# Mutating an antibody Fv against a Tenacibaculum TonB-dependent receptor

A loop leucine, flanked by a tyrosine and an aspartate, marked this site on a Tenacibaculum TonB-dependent receptor. Every heavy-chain CDR of the starting antibody Fv reached it.

Target sequence, possibly a single domain: MFKKTPFFFLMIFSVALSAQISLKGKVYDEYLDPLPNVSIKSLQSTAATTSTSAGDFTLIIARKLPCIIQVSATGHKKEVIQIKSLDQELNIVLKELK

Starting Fv: VH: QVQLQESGPGLVKPSETLSLTCTVSGFSVSSEPWHWVRQAPGKGLEWLGVILGGAFNDYNTPFTSRLTISVDTSKNQFSLKLSSVTAADTAVYYCARFWIRVLDHWGQGTLVTVSS VL: EIVLTQSPDFQSVTPKEKVTITCRASQSVGKYLHWYQQKPDQSPKLLIKHASTLESGIPSRFSGSGSGTDFTLTINSLEAEDAATYYCQQSNSRSLTFGQGTKLEIK

Predicted starting complex, target first:
């Protein structure tokens, strides 16, 4: 004999306001020349950017550390980097594929 | 607009540590590769090493056991420490900026004499 | 280590003469060979970058040529102010090296 009780589902929409942070840095090759058009992507979101002609980048992400970024360029070995704090210098050196 | 200025003691005793600072203006010390080069009196130029803040140090092979290059972002400076000095370390020491494969800006140089 | 050998070590020259200084690398450095001028009690000054590109503000009497292992600095009409020591330098590797220098004197 089953006793049916009505379920009341309350769907609570939580709108989380996240502070955003800027991850700023530069990308270089092994000879310490700046690398343009390098892809910098968060592995934890859709956030992505590319480096400028001077190798500079700014990646806008939600304020949540640590975060993991992927840095890749044609002809270079891909780097996956964990960012634990914002007081860290973001100078990234990519090695050529051989 | 980039300016580099070396500073530190002009006289260092043998076996002690030579310590120099390069003050950078016009650029952030943390965002560029910075080099140290020296020149013994009457001799040629000798590359010592490079720092790219937070990422990278590379030192000329003879100096790997004695040389430390570091950055102080709060003062916009980078520094050289050379331990266990001898008279052979007497030289003019230069700091320099590296951009697109060249040392395009140099400090004025500072003479360090290693003597008793 | 990439060794750079300059020739000559020393040259006494008359104003308005053409001067040629050579730099030979122990292995190919491509075009990553640069020339500096150093006057007494001064820091080195960049003259020529990437073998042949004249640095801004450097007189057109200076020129550079070469690639690979053999490079030349030319001063086409020497002036008295060109009395200095000249160095080649390679950046084909991250470990930078300089030639031994070529001293030019007037007379």
């Amino acid at each position: 004999m089953f006793k049916k009780t009505p379920f009341f589902f309350l769907m609570i929409f939580s709108v989380a306001l996240s502070a955003q942070i800027s991850l700023k840095g530069k990308v270089y090759d092994e000879y310490l020349d700046p690398l343009p058009n390098v892809s910098i992507k968060s592995l934890q979101s859709t956030a992505a950017t590319t480096s400028t002609s001077a190798g500079d980048f700014t990646l806008i992400i939600a304020r949540k550390l640590p975060c993991i970024i992927q840095v890749s360029a044609t002809g270079h070995k891909k780097e996956v980097i964990q960012i634990k704090s914002l007081d860290q210098e973001l100078n990234i050196v990519l090695k050529e594929l051989k | 607009q980039v300016q580099l200025q070396e500073s530190g003691p002009g006289l260092v005793k043998p076996s002690e540590t030579l310590s120099l600072t390069c003050t950078v203006s016009g650029f952030s010390v943390s965002s560029e590769p910075w080099h140290w080069v020296r020149q013994a009196p009457g001799k040629g130029l000798e590359w010592l090493g490079v720092i790219l803040g937070g990422a990278f140090n590379d030192y000329n092979t003879p100096f790997t056991s004695r040389l430390t290059i570091s950055v102080d972002t709060s003062k916009n400076q980078f520094s050289l420490k050379l331990s266990s000095v001898t008279a052979a370390d007497t030289a003019v020491y230069y700091c320099a900026r590296f951009w697109i494969r060249v040392l395009d800006h140099w400090g004025q140089g500072t003479l360090v004499t290693v003597s008793s | 280590e990439i060794v750079l050998t300059q020739s000559p070590d020393f040259q006494s020259v008359t104003p308005k003469e053409k001067v040629t200084i050579t730099c030979r690398a122990s292995q190919s450095v491509g075009k990553y060979l640069h020339w500096y001028q150093q006057k007494p009690d001064q820091s080195p000054k960049l003259l020529i970058k990437h073998a042949s590109t004249l640095e801004s503000g450097i007189p057109s009497r200076f020129s550079g040529s070469g690639s690979g292992t053999d490079f030349t600095l030319t001063i086409n009409s020497l002036e008295a102010e060109d009395a200095a020591t000249y160095y080649c330098q390679q950046s084909n590797s991250r470990s930078l090296t300089f030639g031994q220098g070529t001293k030019l004197e007037i007379k």

All structures and binding outcomes here were predicted by computer, not measured. Antibody residues carry H: (heavy) or L: (light) and are numbered sequentially along each chain; residues without a prefix belong to the target.

## Round 1: H:p.Phe98Leu + H:p.Ile100Gly

Both mutations shrank CDR-H3 side chains: H:Phe98 had rested on the target's Leu32, and H:Ile100 on Pro34. The pair was predicted to weaken binding and was dropped. H:Leu98 still reached Leu32, while H:Gly100 traded Pro34 for a main-chain hydrogen bond to Asp33. Reduced nonpolar contact at either position may have been responsible.

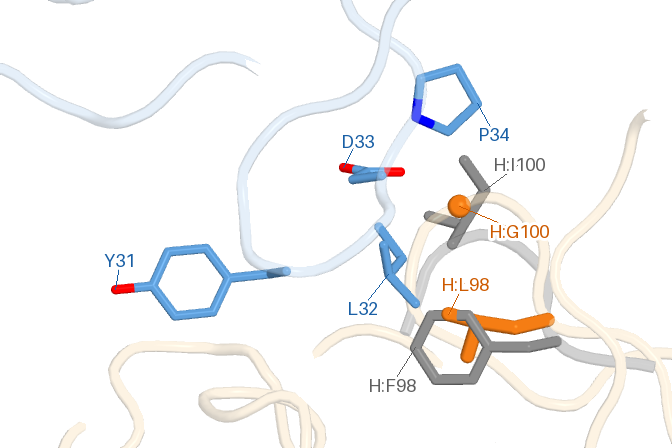
H:p.Phe98Leu + H:p.Ile100Gly, with old side chains gray, new ones orange, and target residues, including Leu32, Asp33 and Pro34, blue. These views use one predicted model apiece and draw its polar contacts as dashes; the description keeps to bonds found in a majority of the models.

## Round 2: H:p.Glu32Gln

In CDR-H1, a neutral amide replaced H:Glu32, which had formed a salt bridge with Lys26. Predicted binding hardly moved, so glutamate stayed. H:Gln32 only grazed Lys26 and Tyr28, and H:Ser31 lost its bond to Lys26, suggesting that these polar links contributed little overall.

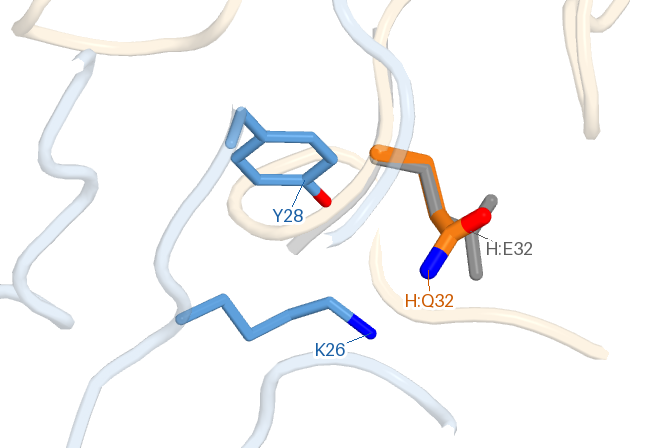
H:p.Glu32Gln beside Lys26 and Tyr28.

## Round 3: H:p.Asn57Gln

This mutation lengthened H:Asn57, a CDR-H2 residue without lasting target contact. Predicted binding was essentially unchanged, and the mutation was not kept. Glutamine found no partner either.

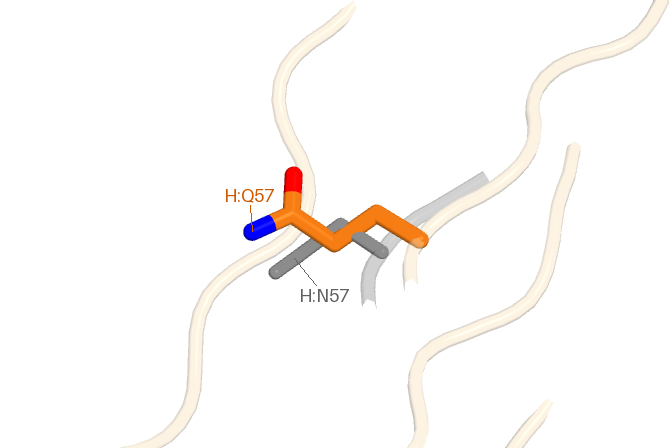
H:p.Asn57Gln, with no target residue near enough to show.

## Round 4: H:p.Leu52Ile + H:p.Ile100Asn

H:Leu52, lying against Tyr28 and Asn91, became its isomer, while H:Ile100, on Pro34, turned polar. Modelled binding weakened, and both mutations were discarded. H:Ile52 kept its partners and added Leu32, but H:Asn100 left Pro34 and merely brushed Asp33. Uncovering the proline was a plausible cause, as in round 1.

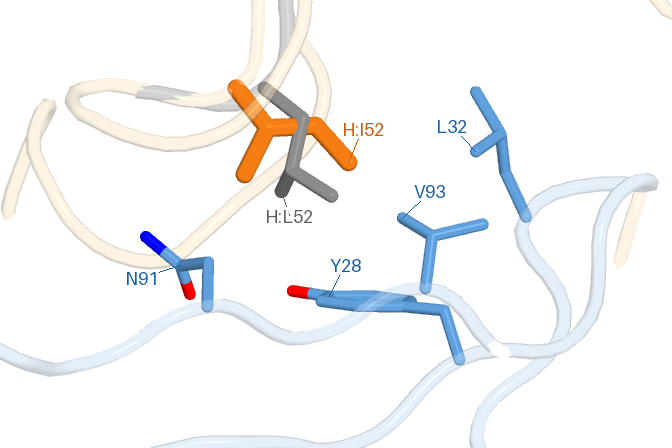
H:p.Leu52Ile among Tyr28, Leu32, Asn91 and Val93.

## Round 5: H:p.Phe98Tyr + H:p.Ile100Val

H:Phe98, on Leu32, gained a hydroxyl, and H:Ile100, on Pro34, lost a carbon. The pair left predicted binding about level and was set aside. Both contacts survived, which probably explained the tolerance. A new hydrogen bond from H:Tyr98 to the Tyr31 backbone brought no evident net benefit.

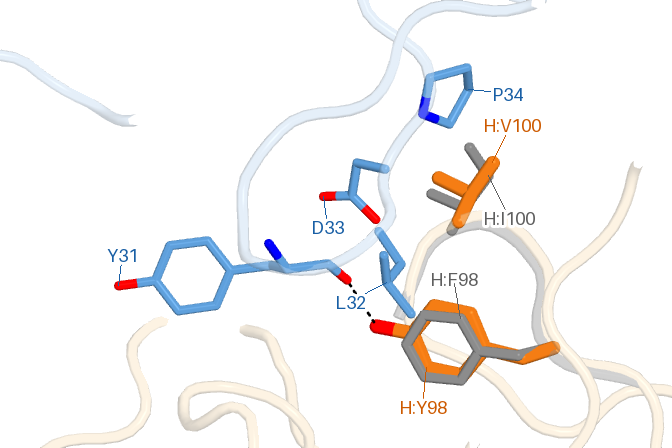
H:p.Phe98Tyr + H:p.Ile100Val near Tyr31, Leu32 and Pro34.

## Round 6: H:p.Ser31Arg + H:p.Arg101Asn

Arginine replaced H:Ser31, whose backbone had bonded to Lys26 and Tyr28. Asparagine replaced H:Arg101, which had leaned on Tyr31 and formed a salt bridge with Asp33. Together they were predicted to weaken binding greatly and were rejected. H:Asn101 still hydrogen-bonded to Asp33, and H:Arg31 paired with Asp56 and Glu89 but released Lys26. The lost charge beside Asp33 may have outweighed those new salt bridges.

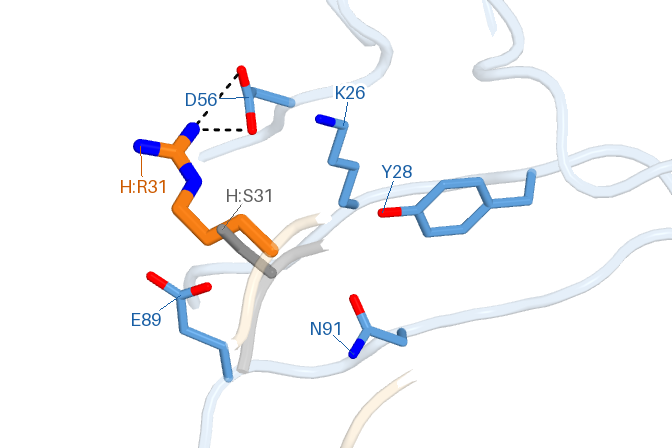
H:p.Ser31Arg with Lys26, Tyr28, Asp56 and Glu89.

## Round 7: H:p.Pro33Phe + H:p.Trp99Asp

H:Pro33, nestled against Tyr28 and Leu32, became a large aromatic, and H:Trp99, on Pro34, became an acid. Predicted binding weakened sharply, and neither was retained. The complex could not be modelled reliably, so crowding by phenylalanine or repulsion from the acidic target loop remained conjecture.

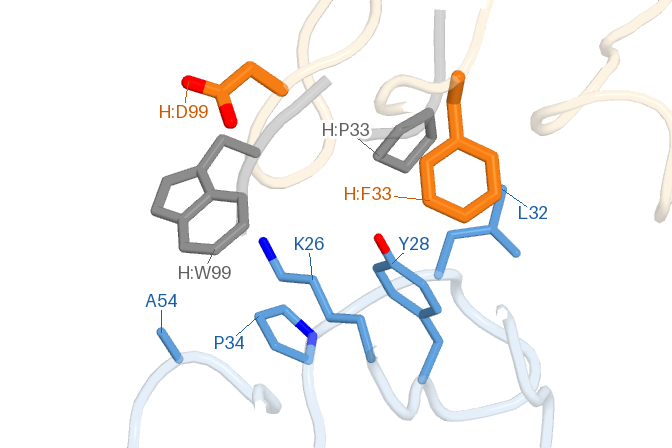
H:p.Pro33Phe + H:p.Trp99Asp with Tyr28, Leu32 and Pro34.

## Round 8: H:p.Trp99Ala + L:p.Asn92Tyr

Here H:Trp99 lost the ring that had met Pro34, while L:Asn92, just skimming Tyr31, gained one. Computed binding stayed about the same, and the starting design stood. H:Ala99 made no lasting contact, L:Tyr92 remained marginal, and L:Arg94 gained a salt bridge with Glu30. The tryptophan seemed dispensable, unless other changes masked its loss.

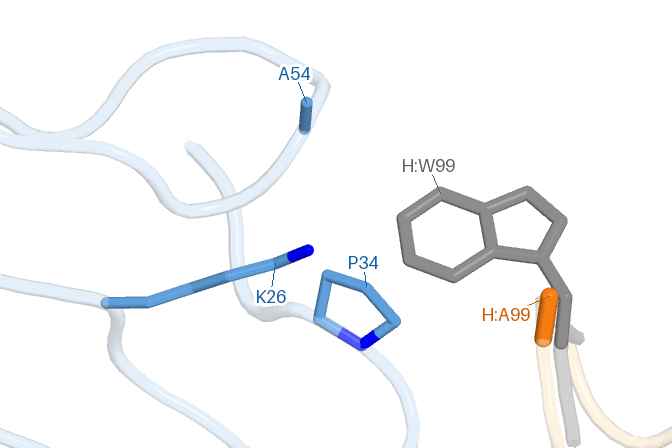
H:p.Trp99Ala near Lys26, Pro34 and Ala54.

## Round 9: L:p.Arg94Met

In CDR-L3, methionine replaced L:Arg94, which had lain along Glu30 and bonded to its backbone. The mutation was predicted to be roughly neutral and was not adopted. L:Met94 settled against Tyr31 and Leu32, perhaps exchanging polar contact for equally useful nonpolar contact.

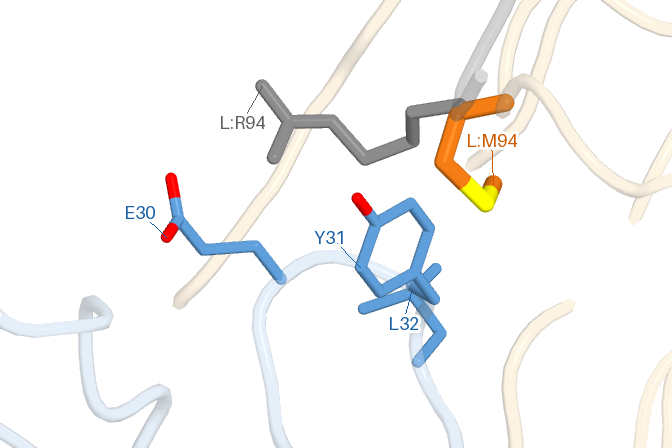
L:p.Arg94Met beside Glu30, Tyr31 and Leu32.

## Round 10: H:p.Gly54His + H:p.Arg101Leu

H:Gly54, without a regular partner, became histidine, and H:Arg101, on Tyr31 and Asp33, became leucine. A large predicted weakening ruled the pair out. No dependable binding geometry emerged, although leucine's inability to pair with aspartate offered a likely reason.

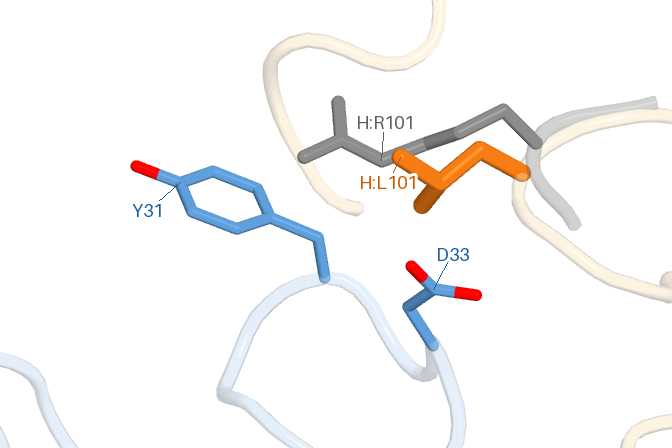
H:p.Arg101Leu with Tyr31 and Asp33.

## Round 11: H:p.Ile100Arg + L:p.Asn92His

Arginine took the place of H:Ile100 on Pro34, and histidine that of L:Asn92 at the fringe of Tyr31. The combination was predicted to strengthen binding and became the best design so far. H:Arg100 still covered Pro34 and also hydrogen-bonded to the Ser53 backbone. L:His92 stayed peripheral, and H:Arg101 lost its main-chain bond to Asp33. Arginine's aliphatic stem and polar tip probably suited the spot, though it was not tested alone.

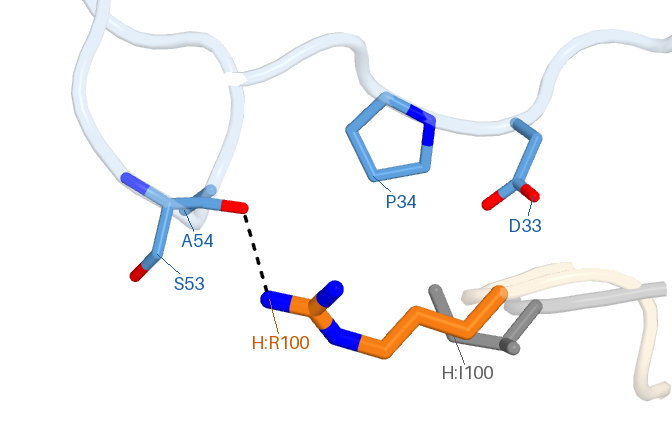
H:p.Ile100Arg with Asp33, Pro34, Ser53 and Ala54.

## Round 12: H:p.Ser31Ile + H:p.Arg100Tyr

H:Ser31, bonded through its backbone to Lys26 and Tyr28, became isoleucine, and H:Arg100, spanning Pro34 and Ser53, became tyrosine. Predicted binding weakened relative to the round 11 design, which stayed. H:Tyr100 kept Pro34 but not Ser53, while H:Ile31 met Glu89 but released Lys26. Either missing hydrogen bond could have mattered.

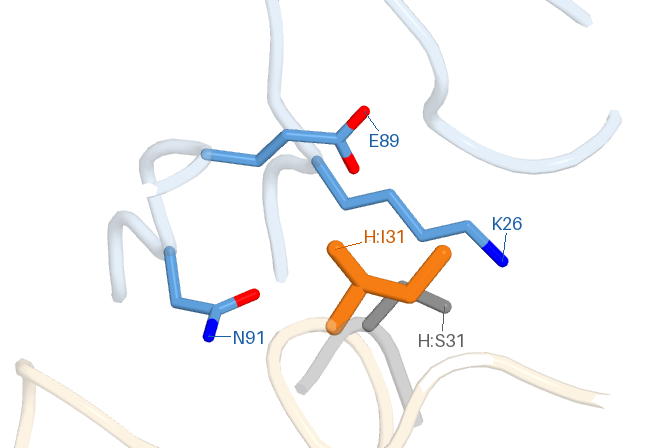
H:p.Ser31Ile near Lys26, Glu89 and Asn91.

## Round 13: H:p.Ser30Asn + H:p.Gly54Thr

Asparagine replaced H:Ser30, whose main chain had bonded to Asn91, and threonine replaced the unengaged H:Gly54. Modelled binding strengthened, and both were carried forward. H:Asn30 kept that bond and added one to the Glu89 backbone, while H:Thr54 found no stable partner and H:Gly53 lost its bond to Asn91. The amide's longer reach seemed the likelier contributor, but the effects were not separated.

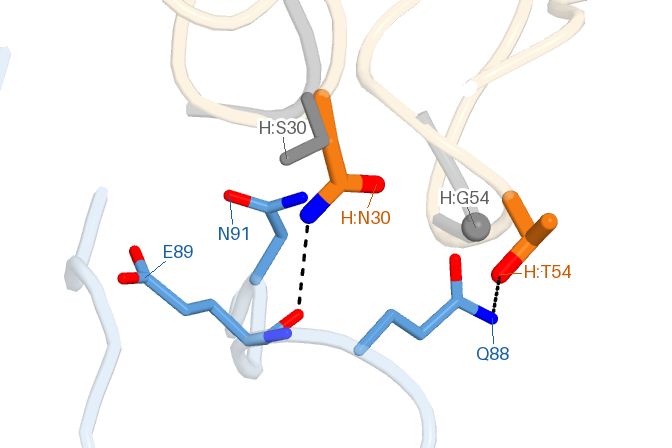
H:p.Ser30Asn + H:p.Gly54Thr with Gln88, Glu89 and Asn91.

## Round 14: H:p.Arg101Tyr

Tyrosine replaced H:Arg101, which by now bridged both Asp29 and Asp33 while resting on Tyr31. This single mutation was predicted to weaken binding severely and was discarded. H:Tyr101 touched the same residues and hydrogen-bonded to Asp29, but the salt bridges vanished, as did some contacts with Glu89, Asn91 and Val93. Filling the space apparently could not substitute for positive charge.

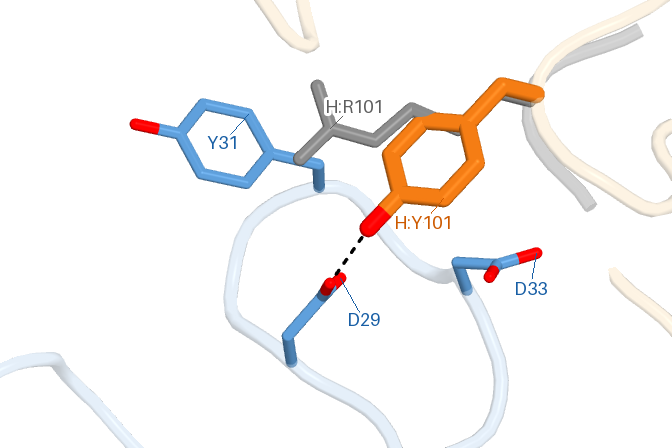
H:p.Arg101Tyr among Asp29, Tyr31 and Asp33.

## Round 15: H:p.Pro33Phe + L:p.Arg94Tyr

Aromatics replaced H:Pro33, against Tyr28 and Leu32, and L:Arg94, against Glu30 and Tyr31. Binding was computed to be far weaker, and the pair was dropped. There was no trustworthy structure to inspect, but the phenylalanine shared with round 7 suggested that the proline's niche tolerated bulk poorly.

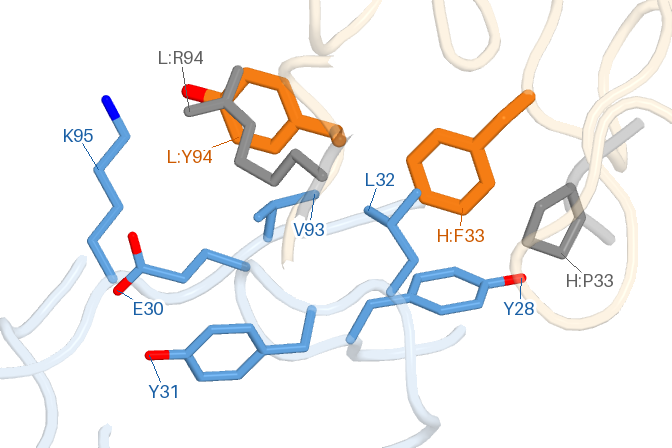
H:p.Pro33Phe + L:p.Arg94Tyr with Tyr28, Glu30, Tyr31 and Leu32.

## Round 16: H:p.Glu32Asn

H:Glu32, still paired with Lys26, became a shorter, neutral amide. This was predicted to strengthen binding, giving a new best design so far. H:Asn32 scarcely reached Tyr28, but H:Trp99 now lay against Lys26, H:Asn30 gained a side-chain bond to Asn91, and framework H:Thr73 met Gln88. Since glutamine had made no difference in the earlier background, shortening may have helped by letting neighbours settle closer.

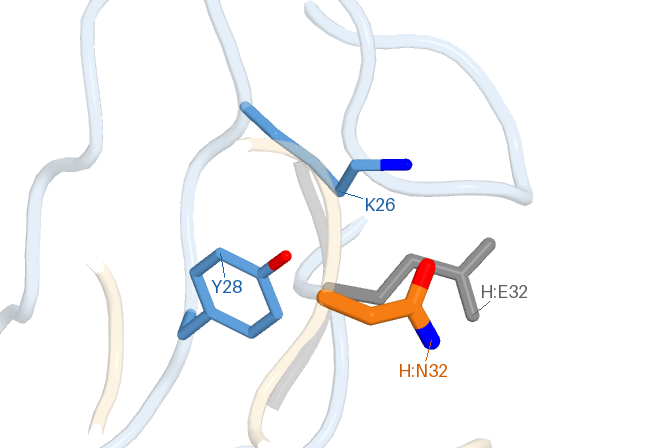
H:p.Glu32Asn beside Lys26 and Tyr28.

## Round 17: H:p.Arg100Met + H:p.Arg101Thr

Neutral residues replaced H:Arg100, on Pro34 and Ser53, and H:Arg101, on Asp29, Tyr31 and Asp33. Predicted binding weakened drastically, so both arginines stayed. The Fv could not be placed with confidence, but the result fitted every earlier loss of H:Arg101.

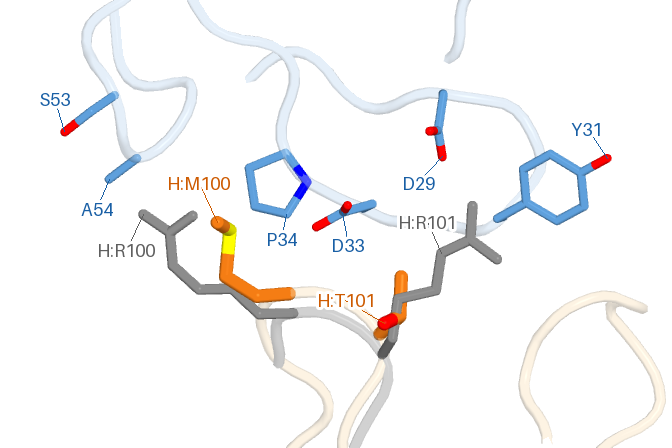
H:p.Arg100Met + H:p.Arg101Thr with Asp29, Asp33, Pro34 and Ser53.

## The resulting design

The round 16 design was the best overall, with a confidently modelled interface and far stronger predicted binding than the start. It carried H:p.Ser30Asn + H:p.Glu32Asn + H:p.Gly54Thr + H:p.Ile100Arg + L:p.Asn92His.

Final Fv: VH: QVQLQESGPGLVKPSETLSLTCTVSGFSVNSNPWHWVRQAPGKGLEWLGVILGTAFNDYNTPFTSRLTISVDTSKNQFSLKLSSVTAADTAVYYCARFWRRVLDHWGQGTLVTVSS VL: EIVLTQSPDFQSVTPKEKVTITCRASQSVGKYLHWYQQKPDQSPKLLIKHASTLESGIPSRFSGSGSGTDFTLTINSLEAEDAATYYCQQSHSRSLTFGQGTKLEIK

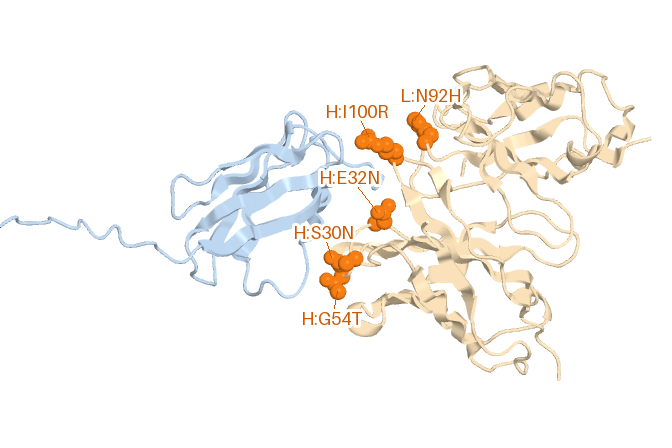
The final complex, with the target pale blue, the Fv pale orange and the mutated side chains as orange spheres.

## What the predictions favored

Above all, the predictions favored H:Arg101, its charge facing Asp29 and Asp33. Every design lacking it fared far worse, including one with no other mutation. Next door, they favored a side chain covering Pro34, preferably H:Arg100, which also reached the Ser53 backbone.

Leu32 and Tyr28 were met by nonpolar side chains: H:Pro33, H:Val50, H:Leu52, H:Phe56 and H:Phe98. In CDR-H1, short neutral amides were preferred, with H:Asn30 bonding to Glu89 and Asn91, and H:Asn32 outperforming the salt-bridging glutamate. H:Trp99 and L:Arg94 appeared more forgiving.

The clearest thing to avoid was a neutral replacement for H:Arg101. On the less direct evidence of paired mutations, the predictions also disfavored a bulky ring in place of H:Pro33 and any replacement for H:Arg100 that gave up Pro34.